The target is an HPt domain-containing protein from Rhodobacterales: MSGLQLSSSALIRLRAGFLRVHVERHDRMEEILAAARAGEASSDDLSEAQTILHRIAGAAGSLGLAPLGDAARETELVFIAVLEDGQGEVQECITALDWFLGLSLDYCDAA

The starting binder is a nanobody, numbered sequentially along its chain: DVQLQASGGGSVQAGGSLRLSCVASQNIIDFPLLGWYRQVPGSQRERVALIFSSRIDYAGSVEGRFTISRDNAKNSIYLQMNNLKPEDSAVYYCRAFRGSAYWGQGTQVTVSS

The predicted pose of the binder on its target:
């Protein structure tokens, strides 16, 4: 089966669906950030944030949301370095996530 | 590959000031994370200050006394250290991250009472 090009209306629907889910993703990552600042985030919490960032980074650019996707990718790379490679401290993840969520909030009102 | 060259260390009496500099061999505008760490012999490196884009973070022991900054045109990051204390004595390392972590050579800071 050959690949299909997305129509303009299909792209608009996919972007709208993405932005609807984005609010829930944003809110969950805010909870993780707050827990991490309090010293209460589990490794599973931080891995969840990494997974959410990966999904945003993978999808946002093709939906016309490149600034959000690029920010998610930069933040995800810090999480990978700290959590998977042992290079740095969790505070680097906290600082990067705080920055990301400042930008991400702009996309929560677009719905 | 990125080379980082730290300088500006030295000896100073308690209450004094020093300014550390770190020059990168490539444009630092593309680095999402820049910072300073320090290490006392026999201990792990510890965070002093970080920049991630528009966010700055300081270790509690230095907040209010140290200021991190960057100058993209000079490919440099700085650490202004005021009101220095003997417990600030350490080797200071600059750090950069872009996909991989990079560390500078250390510069010694010695604060005498």
């Amino acid at each position: 089966m050959s690949g299909l090009q997305l129509s303009s209306s299909a792209l608009i629907r996919l972007r709208a669906g993405f932005l609807r889910v984005h609010v829930e993703r944003h809110d969950r990552m805010e909870e993780i950030l707050a827990a991490a600042r309090a010293g209460e985030a589990s490794s599973d919490d931080l891995s969840e944030a990494q997974t959410i960032l990966h999904r945003i980074a993978g999808a946002a650019g093709s939906l016309g949301l490149a600034p959000l996707g690029d920010a998610a990718r930069e933040t995800e790379l810090v999480f990978i370095a700290v959590l998977e490679d042992g290079q740095g401290e969790v505070q680097e993840c906290i600082t990067a996530l705080d920055w990301f969520l400042g930008l991400s909030l702009d996309y929560c009102d677009a719905a | 590959d990125v080379q980082l060259q730290a300088s500006g260390g030295g000896s100073v009496q308690a209450g004094g000031s020093l300014r550390l500099s770190c020059v990168a061999s490539q444009n630092i505008i593309d680095f999402p994370l820049l910072g300073w760490y320090r290490q006392v012999p026999g201990s792990q490196r510890e965070r002093v200050a970080l920049i991630f884009s528009s966010r700055i973070d300081y270790a509690g022991s230095v907040e209010g006394r140290f200021t991190i900054s960057r100058d993209n045109a000079k490919n440099s990051i700085y650490l202004q250290m005021n009101n220095l204390k003997p417990e600030d004595s350490a080797v200071y390392y600059c750090r950069a991250f872009r996909g991989s972590a990079y560390w500078g050579q250390g510069t010694q800071v010695t604060v005498s009472s």

The site comprises two helical stretches of the target, Glu74 to Ala81 and Gln91 to Trp99, and the loop residues Gln87 to Glu89 between them. All structures here are computed, and every effect on binding reflects a model's judgement of the interface rather than a measurement.

The first step pairs Ser53Asp in the binder's CDR2 with Arg95Tyr in CDR3. Ser53 hydrogen-bonds to target Trp99, while Arg95 forms a salt bridge with target Glu92 and a hydrogen bond to the Gln87 backbone. Benchmarked against the parent sequence, the variant ranks lower for predicted binding and has no reliable docking geometry. Removing a cation and adding an anion probably suits this acidic site poorly, though the two effects cannot be separated.

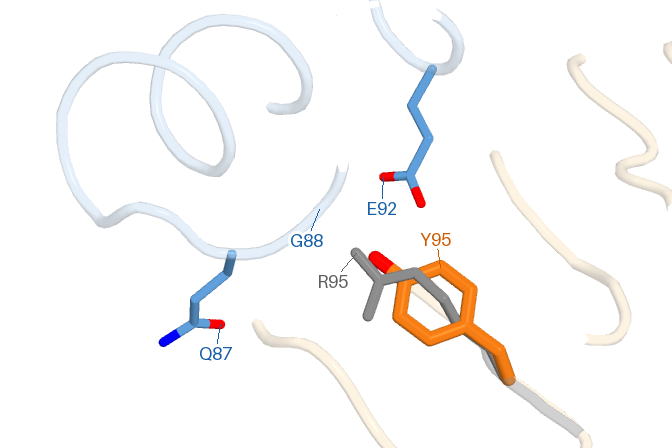
Arg95Tyr, overlaid on the parent pose, near target Gln87, Gly88 and Glu92, with the old side chain gray, the new one orange and target residues blue. Throughout, dashed lines are the polar contacts of just the one model drawn; the text counts only contacts that most of the models share.

Leu33, in CDR1, rests against target Glu92. Consider Leu33Asn, which is predicted to worsen binding. The model cannot place this variant with confidence, perhaps because a small polar amide is a poor replacement for leucine's nonpolar surface.

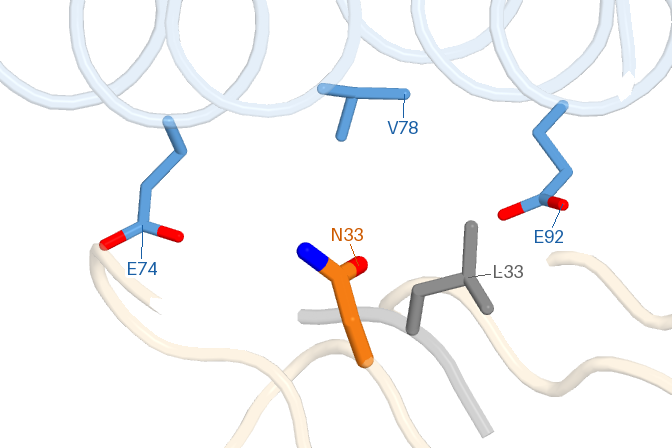
Leu33Asn with target Glu74, Val78 and Glu92.

Arg55, in CDR2, lies against target Trp99 and pairs with Asp98. Should Arg55Trp be made, recognition of the target is expected to deteriorate. No dependable pose emerges. An indole offers packing surface but no positive charge, so the loss of the salt bridge is a likely cause.

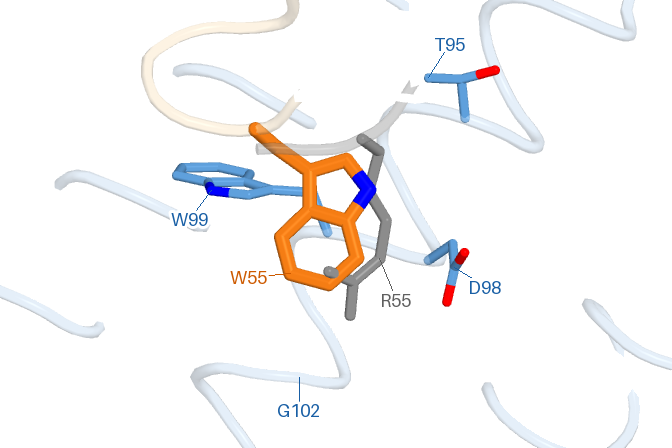
Arg55Trp with target Thr95, Asp98, Trp99 and Gly102.

Ser53Arg replaces the serine that packs against and hydrogen-bonds to target Trp99. Should it be adopted, the target is predicted to be held far more tightly. Arginine gives up the hydrogen bond but still lies against Trp99, and it forms a new salt bridge with Glu74. Its length and charge apparently let one side chain engage both helices. This variant becomes the parent sequence.

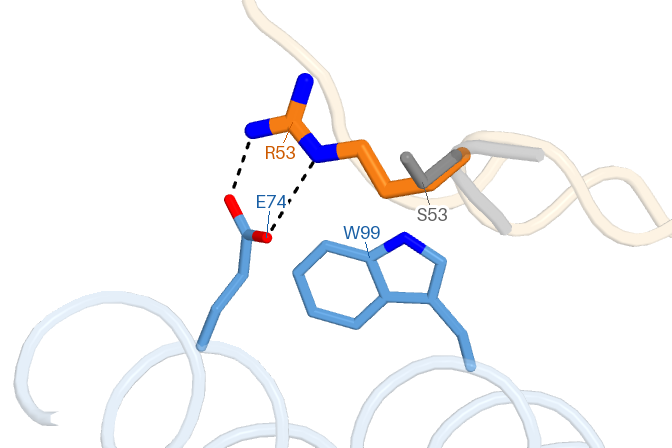
Ser53Arg with target Glu74 and Trp99.

The next step combines Phe52Ile and Ser54Asp in CDR2. Phe52 sits against target Val78, Ala96 and Trp99, whereas Ser54 only grazes Trp99. Compared with the parent sequence, the variant ranks far lower for predicted binding, and its placement is uncertain. Isoleucine may fill the hydrophobic patch less well than a broad ring, and aspartate may be repelled by the acidic surface.

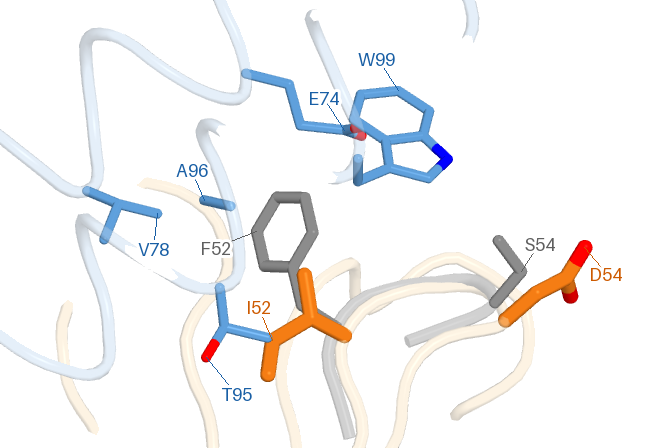
Phe52Ile and Ser54Asp, overlaid on the parent pose, with target Glu74, Val78, Thr95, Ala96 and Trp99.

Asp57, in CDR2, hydrogen-bonds to target Gln91, and Phe97, in CDR3, covers target Leu77, Val78 and Ala81. Consider Asp57Thr with Phe97Asp, a pair predicted to worsen binding greatly. The nanobody docks differently: Thr57 hydrogen-bonds to target Trp99, while Asp97 pairs with target Arg37 and touches Thr95, but lies near the like charge of Asp98. Aspartate's poor match to the nonpolar patch may explain the move, and the new contacts evidently do not compensate.

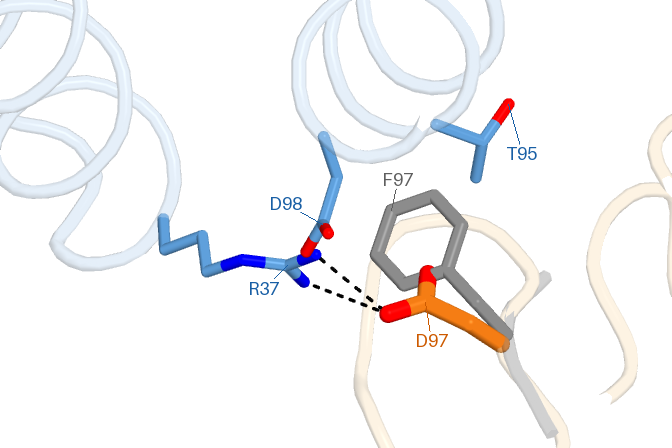
Phe97Asp, with the parent binder overlaid on the new pose, near target Arg37, Thr95 and Asp98.

Asp57Glu lengthens the partner of target Gln91, and Ala101Gly trims a CDR3 residue that touches target Gln87. Should both be made, predicted recognition continues essentially unaltered. Glu57 still meets Gln91 but without the hydrogen bond, Gly101 scarcely reaches Gln87, and Arg95 loses its bond to the Gln87 backbone. Phe52 gains contact with target Thr95. The lost interactions seem modest or offset, and the parent sequence is retained.

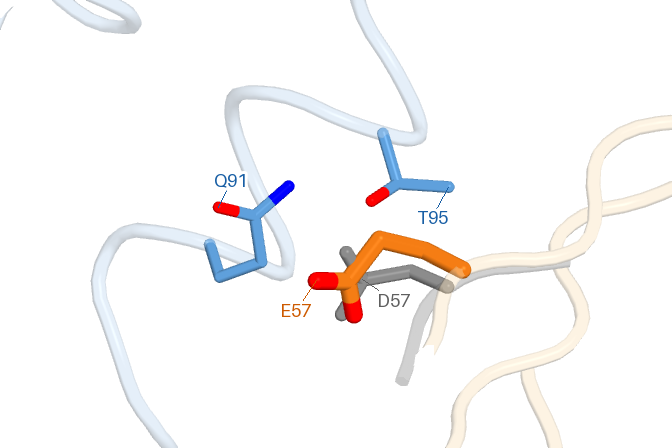
Asp57Glu with target Gln91 and Thr95.

Ser54Arg and the CDR3 substitution Gly99Leu alter residues that only brush target Trp99 and Leu77, respectively. Should they be adopted, the modelled hold on the target is far weaker. Both larger side chains remain just as marginal, so the contacts do not explain the loss. An effect on loop conformation is possible.

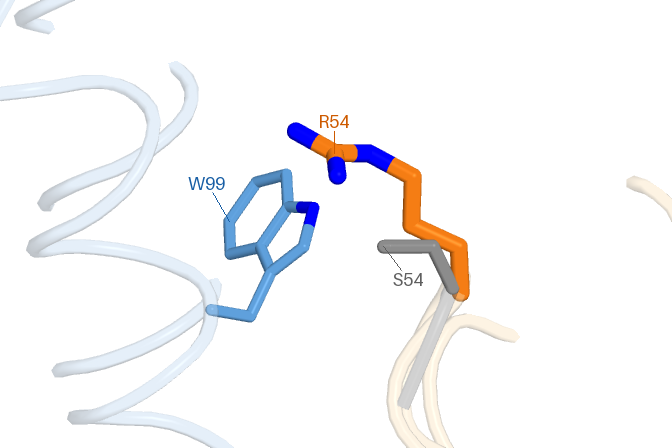
Ser54Arg with target Trp99.

Pro32Asn and Leu33Met come together in CDR1, where Pro32 meets target Glu74 and Leu33 now touches both Val78 and Glu92. Against the parent sequence, the variant ranks far lower for predicted binding. Asn32 adds a hydrogen bond to Glu74 and Met33 keeps both neighbours, while Ala101 loses contact with target Gln87. These small shifts hardly account for the result; two more flexible residues may leave the loop less well organized.

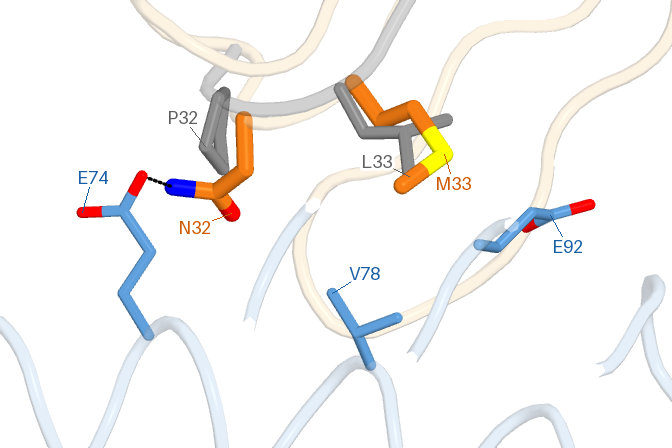
Pro32Asn and Leu33Met with target Glu74, Val78 and Glu92.

Arg95 still bridges to target Glu92 and bonds to the Gln87 backbone. Consider Arg95Asn, which is expected to worsen binding sharply. The model finds no convincing arrangement of the complex. Asparagine can donate hydrogen bonds, but presumably lacks the reach and charge needed here.

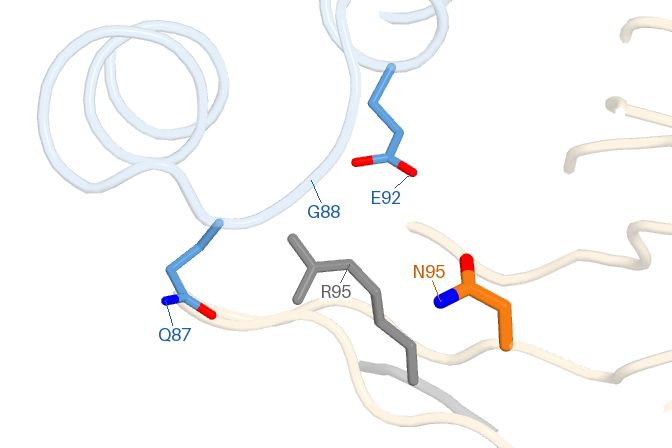
Arg95Asn with target Gln87, Gly88 and Glu92.

Leu50Gln changes a CDR2 residue lying against target Glu92, and Arg53Ile replaces the partner of target Glu74 and Trp99. Should both be made, predicted recognition deteriorates severely, leaving no trustworthy pose. Isoleucine cannot form the Glu74 salt bridge, which probably matters, although added polarity at position 50 may contribute.

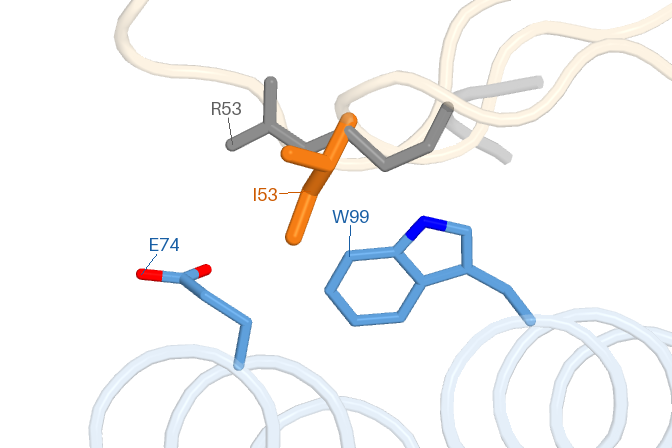
Arg53Ile with target Glu74 and Trp99.

Leu33Val and Phe97Leu shrink two hydrophobic residues, the first touching target Val78 and Glu92, the second Leu77, Val78 and Ala81. Should they be adopted, the target is expected to be held more weakly. Val33 keeps its neighbours, but Leu97 leaves Leu77 and Val78 to lie against Ala81, Gln87 and Gly88. Binder Leu50 gains contact with target Thr95, and Ser54 and Asp57 gain hydrogen bonds to Trp99 and Thr95, respectively. Meanwhile Pro32 parts from target Glu74, and the framework residues Tyr37 and Arg47 lose hydrogen bonds to target Glu89. The smaller pair seems to let the interface slip into a poorer fit.

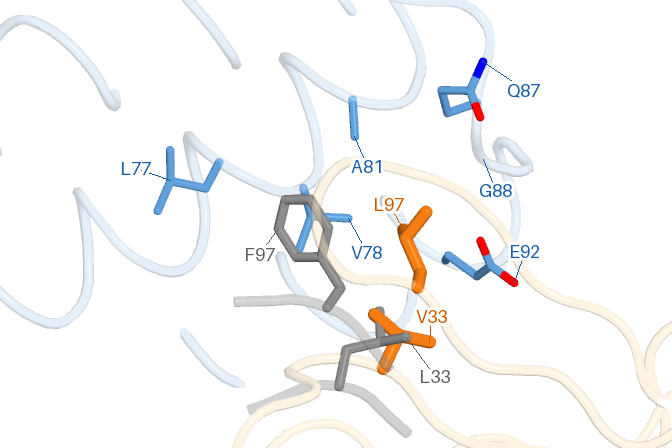
Leu33Val and Phe97Leu with target Leu77, Val78, Ala81, Gln87, Gly88 and Glu92.

Arg95Gly removes the side chain that engages target Glu92 and Gln87. Benchmarked against the parent sequence, it ranks far lower for predicted binding and cannot be docked with confidence. Tyrosine, asparagine and glycine differ widely in size but all lack charge, which points to the salt bridge as the important feature.

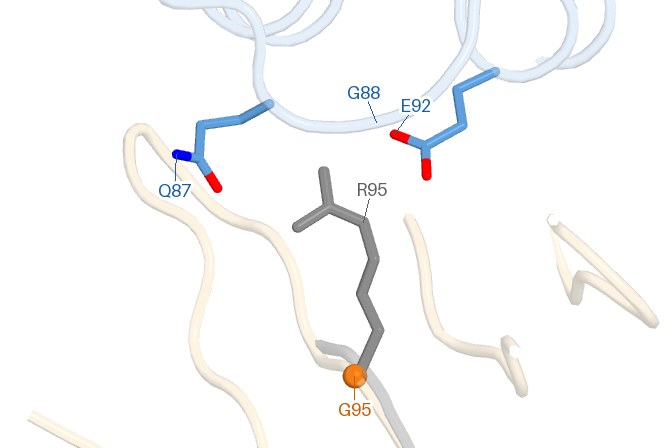
Arg95Gly, overlaid on the parent pose, with target Gln87, Gly88 and Glu92.

Consider Leu33Phe, which enlarges the residue against target Val78 and Glu92 and is predicted to worsen binding. The ring keeps both contacts, but binder Tyr37 loses its packing and backbone hydrogen bond with target Glu89, and Arg95 loses its bond to Gln87. The extra bulk may push the target's loop away.

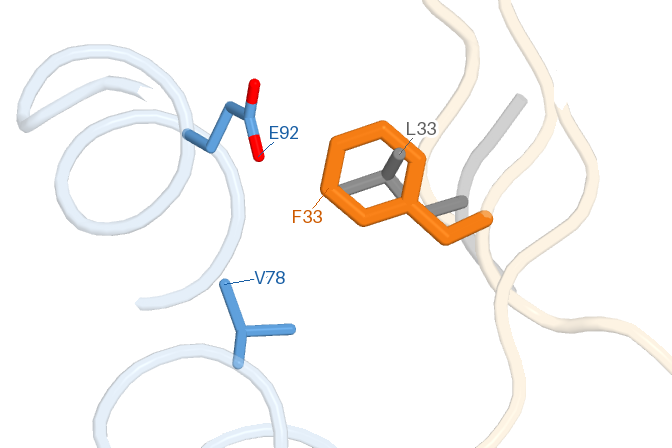
Leu33Phe with target Val78 and Glu92.

The next step joins Leu33Phe, beside target Val78 and Glu92, to Ala101Lys, beside Gln87. Should both be made, recognition is expected to deteriorate greatly. Lys101 keeps contact with Gln87 and forms a salt bridge with target Asp85, and Leu50 reaches Thr95. However, Phe33 no longer touches Val78, and Tyr37 and Arg95 suffer the same losses as before. Since Leu33Phe alone costs less, lysine appears to add to the misfit despite its ion pair.

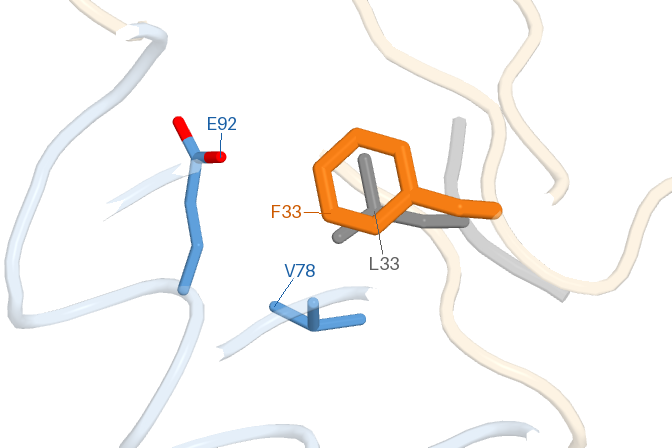
Leu33Phe, from the variant also carrying Ala101Lys, with target Val78 and Glu92.

Arg55Lys exchanges the cation that meets target Asp98 and Trp99, and Gly99Ser alters the binder residue grazing target Leu77. Should they be adopted, the modelled hold on the target is tighter. Lys55 preserves the salt bridge and packs against both Asp98 and Trp99, Ser99 remains peripheral, and Phe52 gains contact with target Thr95. The slimmer cation may fit better or serine may steady CDR3, but neither is tested alone. Both are kept.

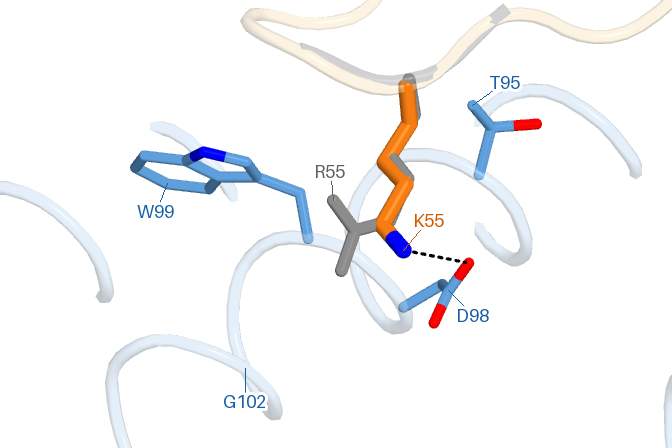
Arg55Lys with target Thr95, Asp98, Trp99 and Gly102.

The best design carries Ser53Arg, Arg55Lys and Gly99Ser. Its predicted binding is far better than that of the starting nanobody, and its interface is modelled with confidence.

Its sequence is: DVQLQASGGGSVQAGGSLRLSCVASQNIIDFPLLGWYRQVPGSQRERVALIFRSKIDYAGSVEGRFTISRDNAKNSIYLQMNNLKPEDSAVYYCRAFRSSAYWGQGTQVTVSS

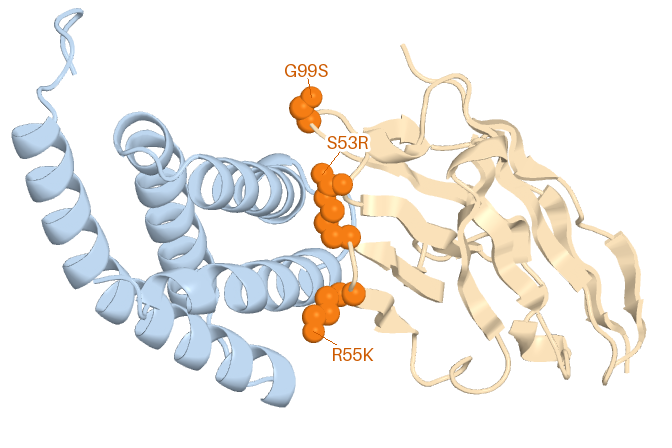
The final complex, with the target pale blue, the binder pale orange and the side chains that differ from the start as orange spheres.

For this target, the predictions favor long cations placed against specific carboxylates: binder Arg53 at Glu74, Lys55 or Arg55 at Asp98, and Arg95 at Glu92. They also favor aromatic cover for the nonpolar helix surfaces, with Phe52 against Val78, Ala96 and Trp99 and Phe97 against Leu77, Val78 and Ala81, although both rings are changed only in paired substitutions. Leucine is preferred at binder position 33, over both a polar and a bulkier replacement. Framework Tyr37 and Arg47, never varied, hold the target's loop at Glu89, while positions 57 and 101 tolerate a conservative pair of changes.

The changes to avoid are those that neutralize the paired cations, shrink the aromatic rings or crowd position 33, and probably those that add bulk at 54, 99 or 101. A new salt bridge or hydrogen bond is no guarantee of better predicted binding; it appears to help only when the surrounding fit is preserved.